# Nanobody substitutions against a bacterial fibronectin type-III domain

The target was a bacterial fibronectin type-III domain-containing protein, possibly just one domain of it: MRAYNAGGNSDFSNTASATTFTPPSPPPAPSGLTATAVSASQINLTWTDNSDNEDGFRIERKKGSGGIWSQITTVGAGVTAYSNTGLSRRTTYYYRVRAYNSGGNSNYSNQATAKTL

The starting design was a 118-residue nanobody: EVQLVESGGGLVQAGGSLRLSCAASGSLSDSDKNRWYRQAPGKQRELVASIRSDGTIYYVDSVKGRFTISRDNAENTLYLQMNSLKPEDTAVYYCWDVVPGVPPGVYWGQGTQVTVSS

Computed backbone of the complex, before any changes:
Amino acid sequence: MRAYNAGGNSDFSNTASATTFTPPSPPPAPSGLTATAVSASQINLTWTDNSDNEDGFRIERKKGSGGIWSQITTVGAGVTAYSNTGLSRRTTYYYRVRAYNSGGNSNYSNQATAKTL
Amino acid sequence: EVQLVESGGGLVQAGGSLRLSCAASGSLSDSDKNRWYRQAPGKQRELVASIRSDGTIYYVDSVKGRFTISRDNAENTLYLQMNSLKPEDTAVYYCWDVVPGVPPGVYWGQGTQVTVSS
Repeated sequence: MRAYNAGGNSDFSNTASATTFTPPSPPPAPSGLTATAVSASQINLTWTDNSDNEDGFRIERKKGSGGIWSQITTVGAGVTAYSNTGLSRRTTYYYRVRAYNSGGNSNYSNQATAKTL
Repeated sequence: EVQLVESGGGLVQAGGSLRLSCAASGSLSDSDKNRWYRQAPGKQRELVASIRSDGTIYYVDSVKGRFTISRDNAENTLYLQMNSLKPEDTAVYYCWDVVPGVPPGVYWGQGTQVTVSS
């Protein structure tokens, strides 16, 4: 009896079927990331999507130059903008973005920075 | 706003061919990328093929050499020619469009069923 789960590599060992199990190559990295402060609490991001096989993009942020990077959200395939809200005023944030698919993550984009008003 | 309507799905025997069409209500010449996705029962939606405005084409490995993506900007239509069909190709096929902007416009069709019998 065939297994019905066709997830990633670990899933192939448990749920293999007659279909292909090769994950796609990870996408290429985004580029041209720009961060623009638009208020005391919001920074808008835009970037160039260089990928033909992404499932989406992961957005990471840190607060201040000495902060710790964390993933704050993901956005879907073909999306090249994000409005980061709820930020502290007069605060510098750094951003980086990477594309992803079931085969993994790309390298990061350039970093972008902006200081809220 | 862009509406996408797929057609050309149906029942076909293994080894057969189908041509899917996706009629767009907006101009495809404004699109950055167009894609076909598919979703088999109980599985996640997966990319099948992608075409950029500059003509760059990508296929997932499972369809290379069998499927051909194309678009006709004069007819405002995206196509997927599917040859040498296998039962594993059975799925709902979706057309997808992205139009540049801030934010970009991302659009999905309603899907067309393709069923490949042995």

All structures and outcomes here came from a prediction model, and real binding may differ. Numbering is sequential along each chain, without an antibody numbering scheme.

The nanobody sat across two target loops. Its Lys33 and Arg35 (CDR1), Leu47 (framework), and Arg52 and Tyr58 (CDR2) faced the acidic loop from Asp49 to Glu54. CDR3 lay mainly along the target's uncharged Ala77–Thr80 stretch. Each step was compared with the reference, the best design up to that point.

## CDR1 and CDR3

Step 1 was p.Lys33Asn/p.Trp96Ile/p.Pro103Tyr. Lys33 had formed salt bridges with target Asp49 and Glu54 and a hydrogen bond to the Ser51 backbone. Trp96 had rested on target Ala77 and Gly78, while Pro103 grazed Ala81. The variant underperformed in silico. Asn33 only brushed the acidic loop and Ile96 made no lasting contact. These losses probably outweighed the gains, which included Tyr103 lying against target Ala81 and Arg35 pairing with target Asp49.

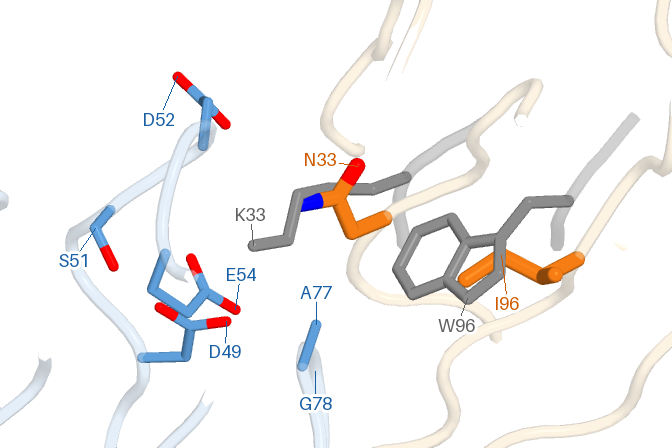
The p.Lys33Asn/p.Trp96Ile sites near target Asp49, Glu54, Ala77 and Gly78, with old side chains gray, new ones orange and target residues blue. Here and below, any dashes link polar atoms that lie close in one sampled model; the text counts only contacts that most of the models share.

Step 2 introduced p.Leu28Ile/p.Asp32Glu/p.Val102Phe. Of the old residues, only Val102 had a persistent contact, with target Thr46. Predicted binding was stronger, and this became the reference. Phe102 spread across target Asn44, Thr46, Ala81 and Tyr82, while Ile28 and Glu32 stayed out of the interface. The ring's broader coverage was the likeliest cause, though it was not tested alone.

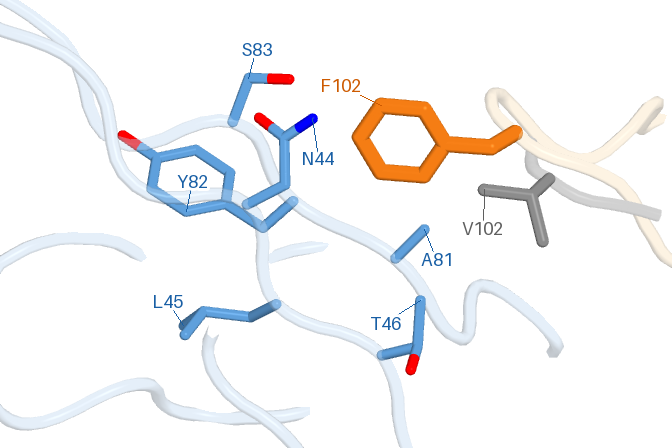
The p.Val102Phe substitution beside target Asn44, Thr46, Ala81 and Tyr82.

## The acidic loop and the neighboring surface

Step 3 combined p.Arg52Met/p.Phe102Tyr. Binder Arg52 had paired with target Asp49 and Asp52 and hydrogen-bonded to the Asp49 and Ser51 backbones; Phe102 had covered the patch around target Ala81. The design underperformed badly in silico, and the model could not place it reliably. Methionine offers neither arginine's charge nor its hydrogen-bond donors, a plausible cause, although the added hydroxyl at 102 may have contributed.

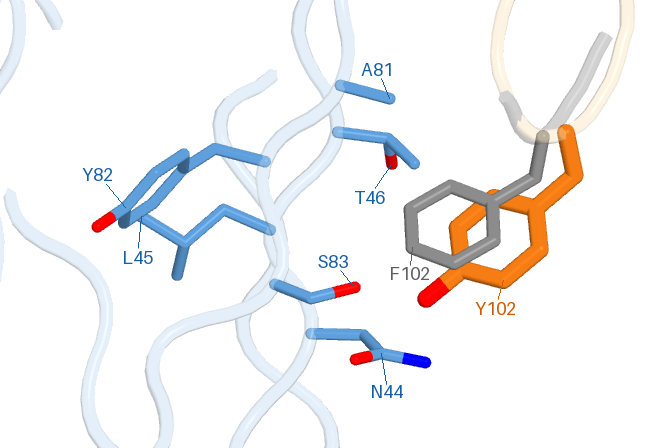
The p.Phe102Tyr substitution near target Asn44, Thr46, Ala81 and Tyr82, with the variant laid onto the earlier design's pose.

In step 4, p.Arg35Ser/p.Pro104Gly, the old arginine had formed a salt bridge with target Glu54 and hydrogen bonds to the Asp52 and Glu54 backbones. The proline had leaned on target Val79. Predicted binding was much weaker. Neither small replacement held a contact, and the nanobody shifted, bringing its Val106 onto target Val79 but taking Leu47 and Tyr58 off target Asn53. Losing a grip on both loops probably let it slide.

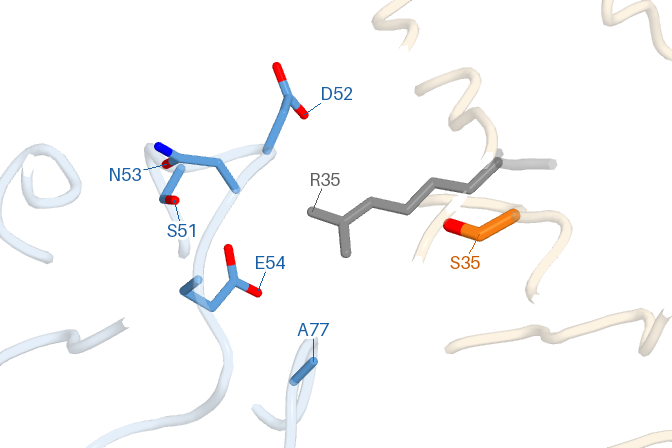
The p.Arg35Ser substitution facing target Asp52, Asn53 and Glu54.

Step 5 tested p.Lys33Arg/p.Arg35Leu/p.Gly101Gln. Lys33 and Arg35 had shared target Glu54, and Gly101 had skimmed target Ala81. This variant fell far short of the reference in silico, with no dependable binding mode. Leucine cannot supply Arg35's polar bonds, and the bulkier arginine may have fitted poorly at 33.

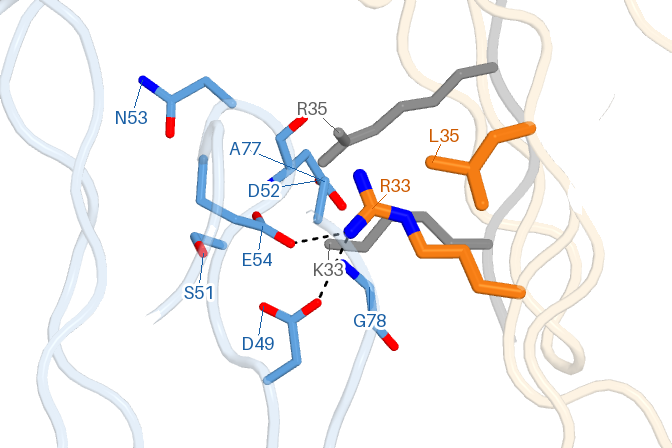
The p.Lys33Arg/p.Arg35Leu sites near target Asp49, Asp52 and Glu54.

Step 6, p.Lys33Met/p.Pro104Glu, replaced the lysine bridging target Asp49 and Glu54 and the proline against target Val79. Much weaker binding was predicted, and the placement was uncertain. Removing a positive charge while adding a negative one probably suited this acidic site poorly.

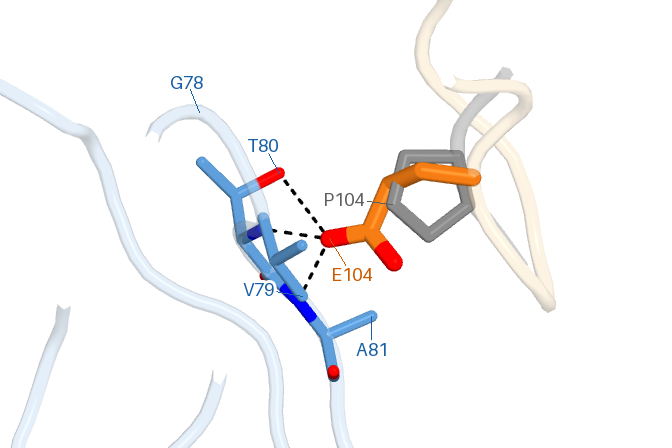
The p.Pro104Glu substitution beside target Gly78, Val79 and Thr80.

## CDR2 and its partners

Step 7 was p.Thr56Arg alone, at a CDR2 position that had only grazed target Asp52. It outperformed the reference in silico and was carried forward. Arg56 lay against target Asp52, formed a salt bridge with it and hydrogen-bonded to the Asn50 backbone. Binder Arg52 gave up its own bridge to that aspartate, so the benefit probably came from the longer side chain's added backbone bond and closer fit.

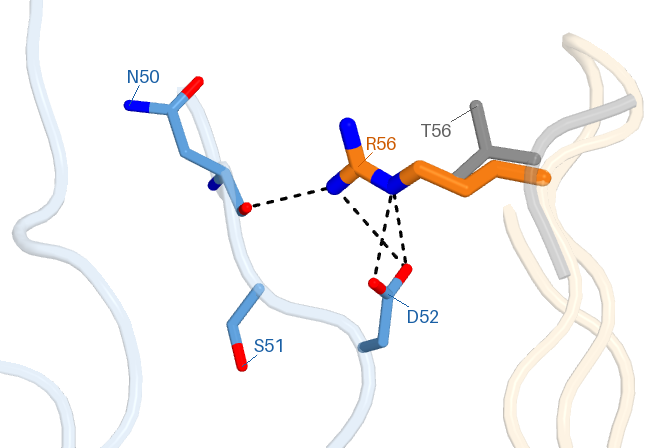
The p.Thr56Arg substitution beside target Asn50, Ser51 and Asp52.

Step 8 brought p.Tyr58Phe/p.Trp96Gln. Tyr58 had lain against target Asp52 and Asn53, and Trp96 against Ala77. Predicted binding dropped steeply, and no trustworthy arrangement emerged. Tyrosine's hydroxyl may suit the polar loop, or tryptophan's broad ring may have been the greater loss; this pair could not distinguish them.

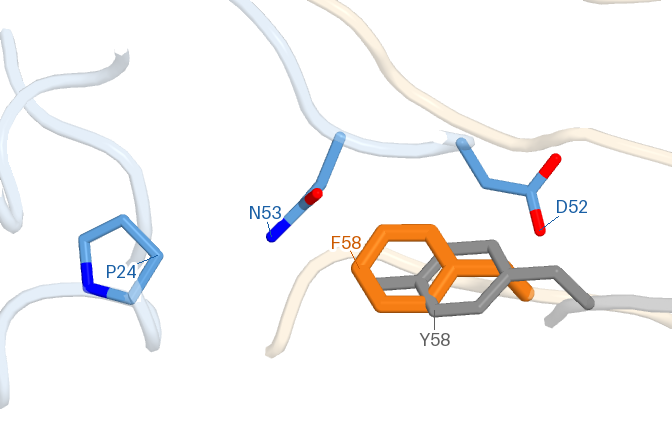
The p.Tyr58Phe substitution near target Asp52 and Asn53.

Step 9, p.Tyr58Lys/p.Trp96Leu/p.Val106Ile, changed the same two aromatics and a valine that had brushed target Val79. The variant underperformed by a wide margin in silico and could not be positioned with confidence. Extra positive charge near the acidic loop apparently did not compensate for the missing rings.

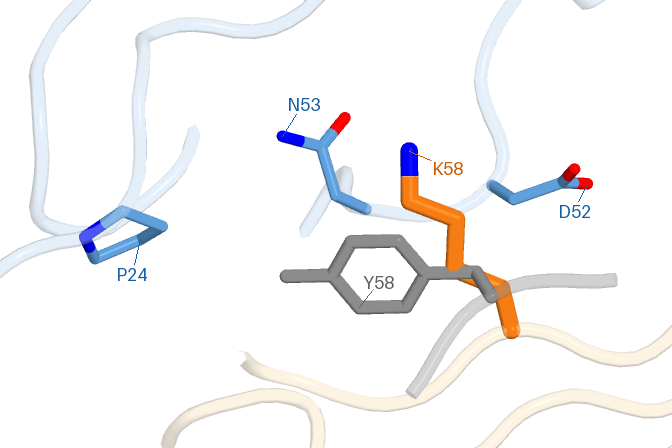
The p.Tyr58Lys substitution near target Asp52 and Asn53.

Step 10 was p.Arg35Lys/p.Arg52Tyr/p.Tyr58Phe. Both arginines had hydrogen-bonded to the acidic loop's backbone, Arg35 also pairing with target Glu54, while Tyr58 covered target Asp52 and Asn53. Predicted binding was far weaker, with the complex left unresolved. Lysine keeps the charge, but neither it nor tyrosine reproduces arginine's fan of hydrogen-bond donors, which may explain the decline.

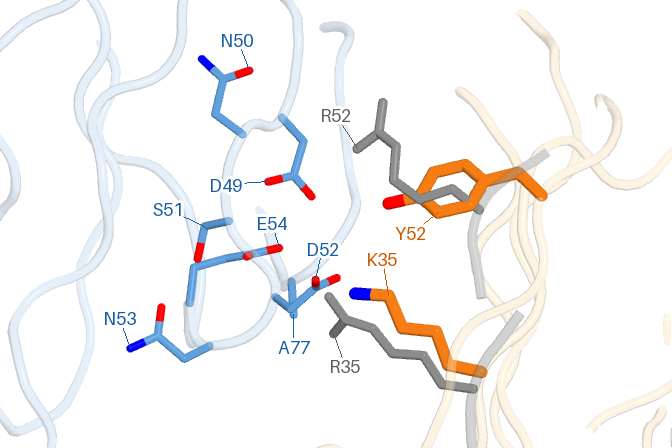
The p.Arg35Lys/p.Arg52Tyr sites along target Asp49 to Glu54.

## The Gly78–Thr80 stretch and the acidic loop

Step 11 made p.Pro104Trp/p.Val106Glu in CDR3, where Pro104 had rested on target Val79 and Val106 had skimmed it. Stronger binding was predicted, making this the new reference. Trp104 extended over target Gly78, Val79 and Thr80, whereas Glu106 had no lasting partner. Binder Val98 left target Gly78, Phe102 left target Asn44, and Arg56 lay less closely on target Asp52. The large indole probably repaid those losses by covering a surface of small, uncharged residues.

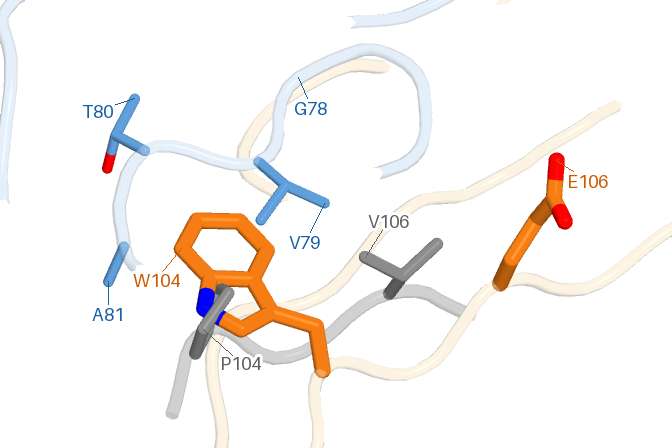
The p.Pro104Trp/p.Val106Glu sites beside target Gly78, Val79 and Thr80.

Step 12 combined p.Lys33His/p.Arg35Gly/p.Tyr58Leu. All the old residues had engaged the acidic loop, and Lys33 now also touched target Gly78. In silico the design underperformed severely, giving no credible docking. Histidine is mostly neutral and glycine lacks a side chain, so the salt bridges from CDR1 were presumably gone.

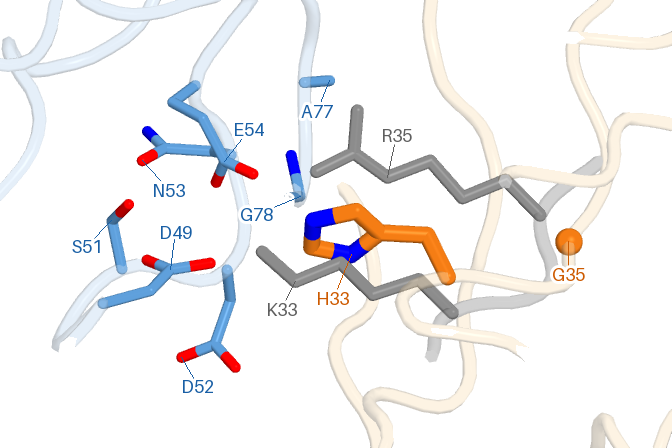
The p.Lys33His/p.Arg35Gly sites near target Asp49, Asp52 and Glu54, with the variant laid onto the earlier design's pose.

Step 13 tested p.Arg56Thr/p.Phe102Asn/p.Trp104Gly. Arg56 had bonded to target Asn50 and Asp52, Phe102 by now only grazed target Ser83, and Trp104 had covered target Gly78–Thr80. Predicted binding weakened greatly. The nanobody moved, with Thr56 just brushing the target and Gly104 holding no contact. Asn102 met target Ala81 and hydrogen-bonded to Ser83, and binder Arg52 regained salt bridges to target Asp49 and Asp52, but these apparently could not replace the lost arginine and tryptophan.

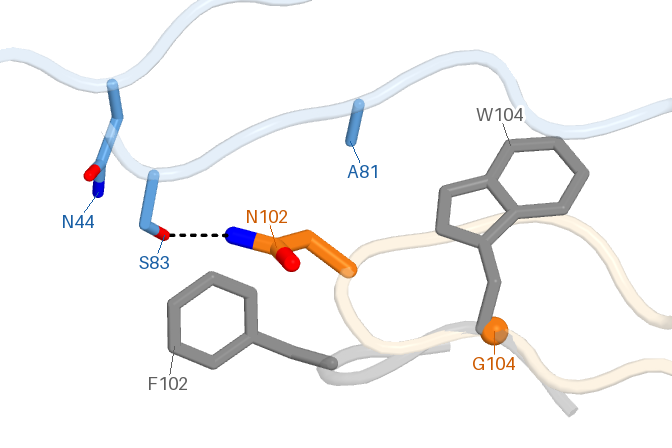
The p.Trp104Gly/p.Phe102Asn sites with target Asn44, Ala81 and Ser83, the old binder laid onto the new pose.

Step 14, p.Tyr58Gln/p.Trp104Met, exchanged the rings lying on target Asp52–Asn53 and Gly78–Thr80. It underperformed heavily in silico, and its orientation remained doubtful. Flexible chains probably made poor stand-ins for flat, rigid surfaces.

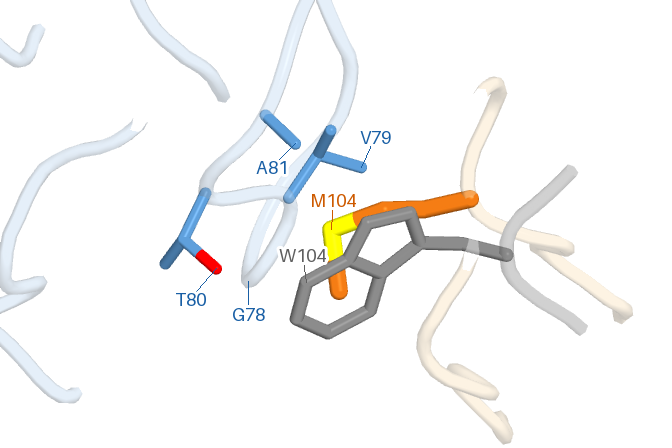
The p.Trp104Met substitution beside target Gly78, Val79 and Thr80.

Step 15 applied p.Trp104Gly by itself to the residue covering target Gly78–Thr80. Predicted binding was far weaker. Gly104 made no stable contact, and Lys33 lost target Gly78. Binder Val98 settled onto target Gly78 and Val79, and Arg56 onto target Asp52, without making up the difference. This isolated Trp104 as a major contributor, probably through surface coverage, although glycine may also have loosened CDR3.

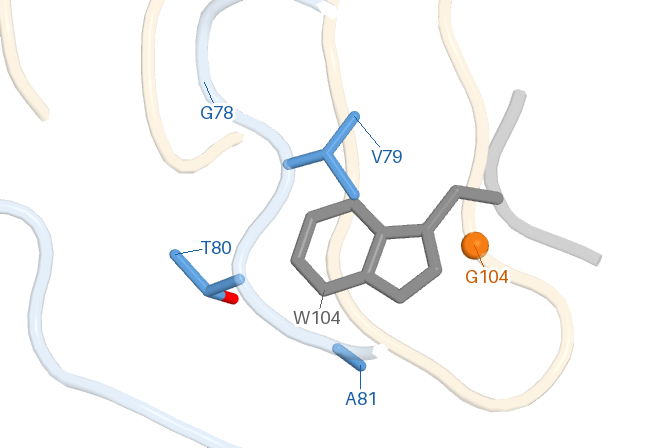
The p.Trp104Gly substitution beside target Gly78, Val79 and Thr80.

## Side chains around Asp49 and Asp52

Step 16 was p.Lys33Arg/p.Tyr58Thr. Lys33 had contacted target Asp49, Ser51, Glu54 and Gly78, and Tyr58 had lain on Asp52 and Asn53. The variant greatly underperformed the reference in silico and found no convincing placement. Charge was preserved, which suggested a problem of shape: too bulky at 33, too short at 58, or both.

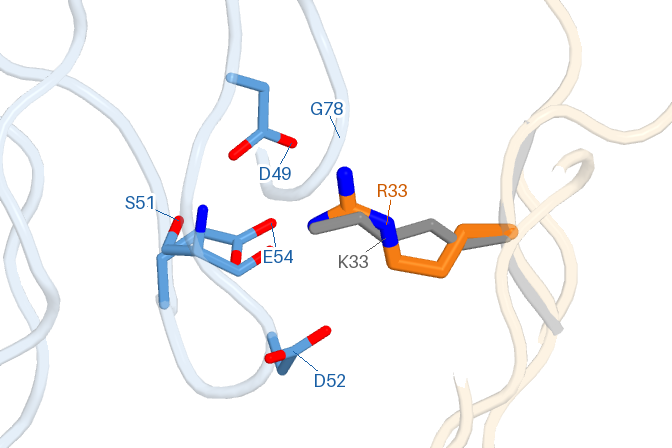
The p.Lys33Arg substitution among target Asp49, Ser51, Glu54 and Gly78, with the variant laid onto the earlier design's pose.

Step 17 introduced p.Ser50Asp/p.Arg52Lys. Binder Ser50 had skimmed target Asp52, and binder Arg52 had hydrogen-bonded to the target's Asp49 and Ser51 backbones. Much weaker binding was predicted. Lys52 kept only the bond to target Asp49, the new Asp50 pressed against target Asp52, and Arg56 lost its hydrogen bond and salt bridge. Repulsion between the aspartates and lysine's more limited bonding were both plausible causes.

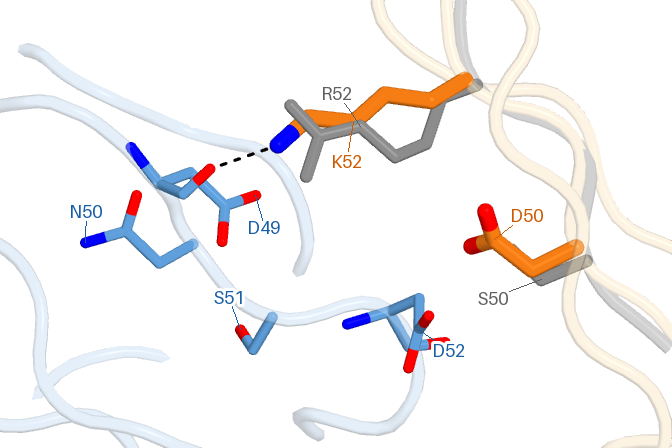
The p.Arg52Lys/p.Ser50Asp sites facing target Asp49 to Asp52.

## What this target wants

The best design came from step 11 and carried p.Leu28Ile/p.Asp32Glu/p.Thr56Arg/p.Val102Phe/p.Pro104Trp/p.Val106Glu. It far outperformed the start in silico, with a confidently modelled interface.

Its sequence was: EVQLVESGGGLVQAGGSLRLSCAASGSISDSEKNRWYRQAPGKQRELVASIRSDGRIYYVDSVKGRFTISRDNAENTLYLQMNSLKPEDTAVYYCWDVVPGFPWGEYWGQGTQVTVSS

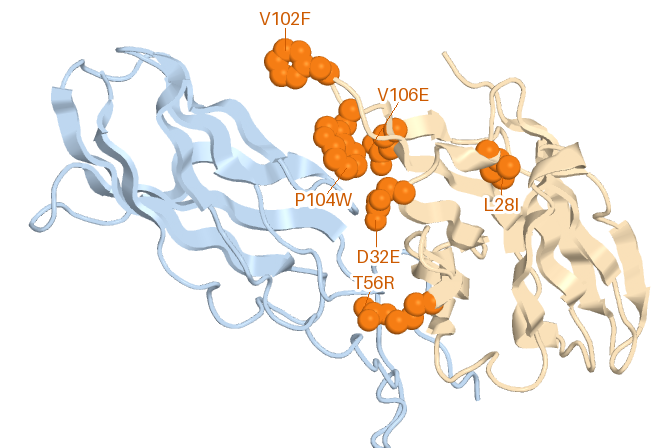
The final complex, with the target pale blue, the binder pale orange and side chains that differ from the start as orange spheres.

The predictions favored long, positive side chains against the target's Asp49–Glu54 loop: Lys33, Arg35 and Arg56 for salt bridges and backbone hydrogen bonds, and Arg52 for further backbone bonds. Binder Leu47 and Tyr58 added contact around target Asn53. On the uncharged Ala77–Thr80 stretch they favored broad aromatics, Trp96 and especially Trp104. Phe102 arrived with an improvement but ended up at the margin.

The predictions argued against removing those charges, trimming the rings or placing an acid beside target Asp52. Even swaps between lysine and arginine appeared only in poorer designs. Most such substitutions came in combinations, so the clearest evidence for individual positions was for Arg56 and Trp104.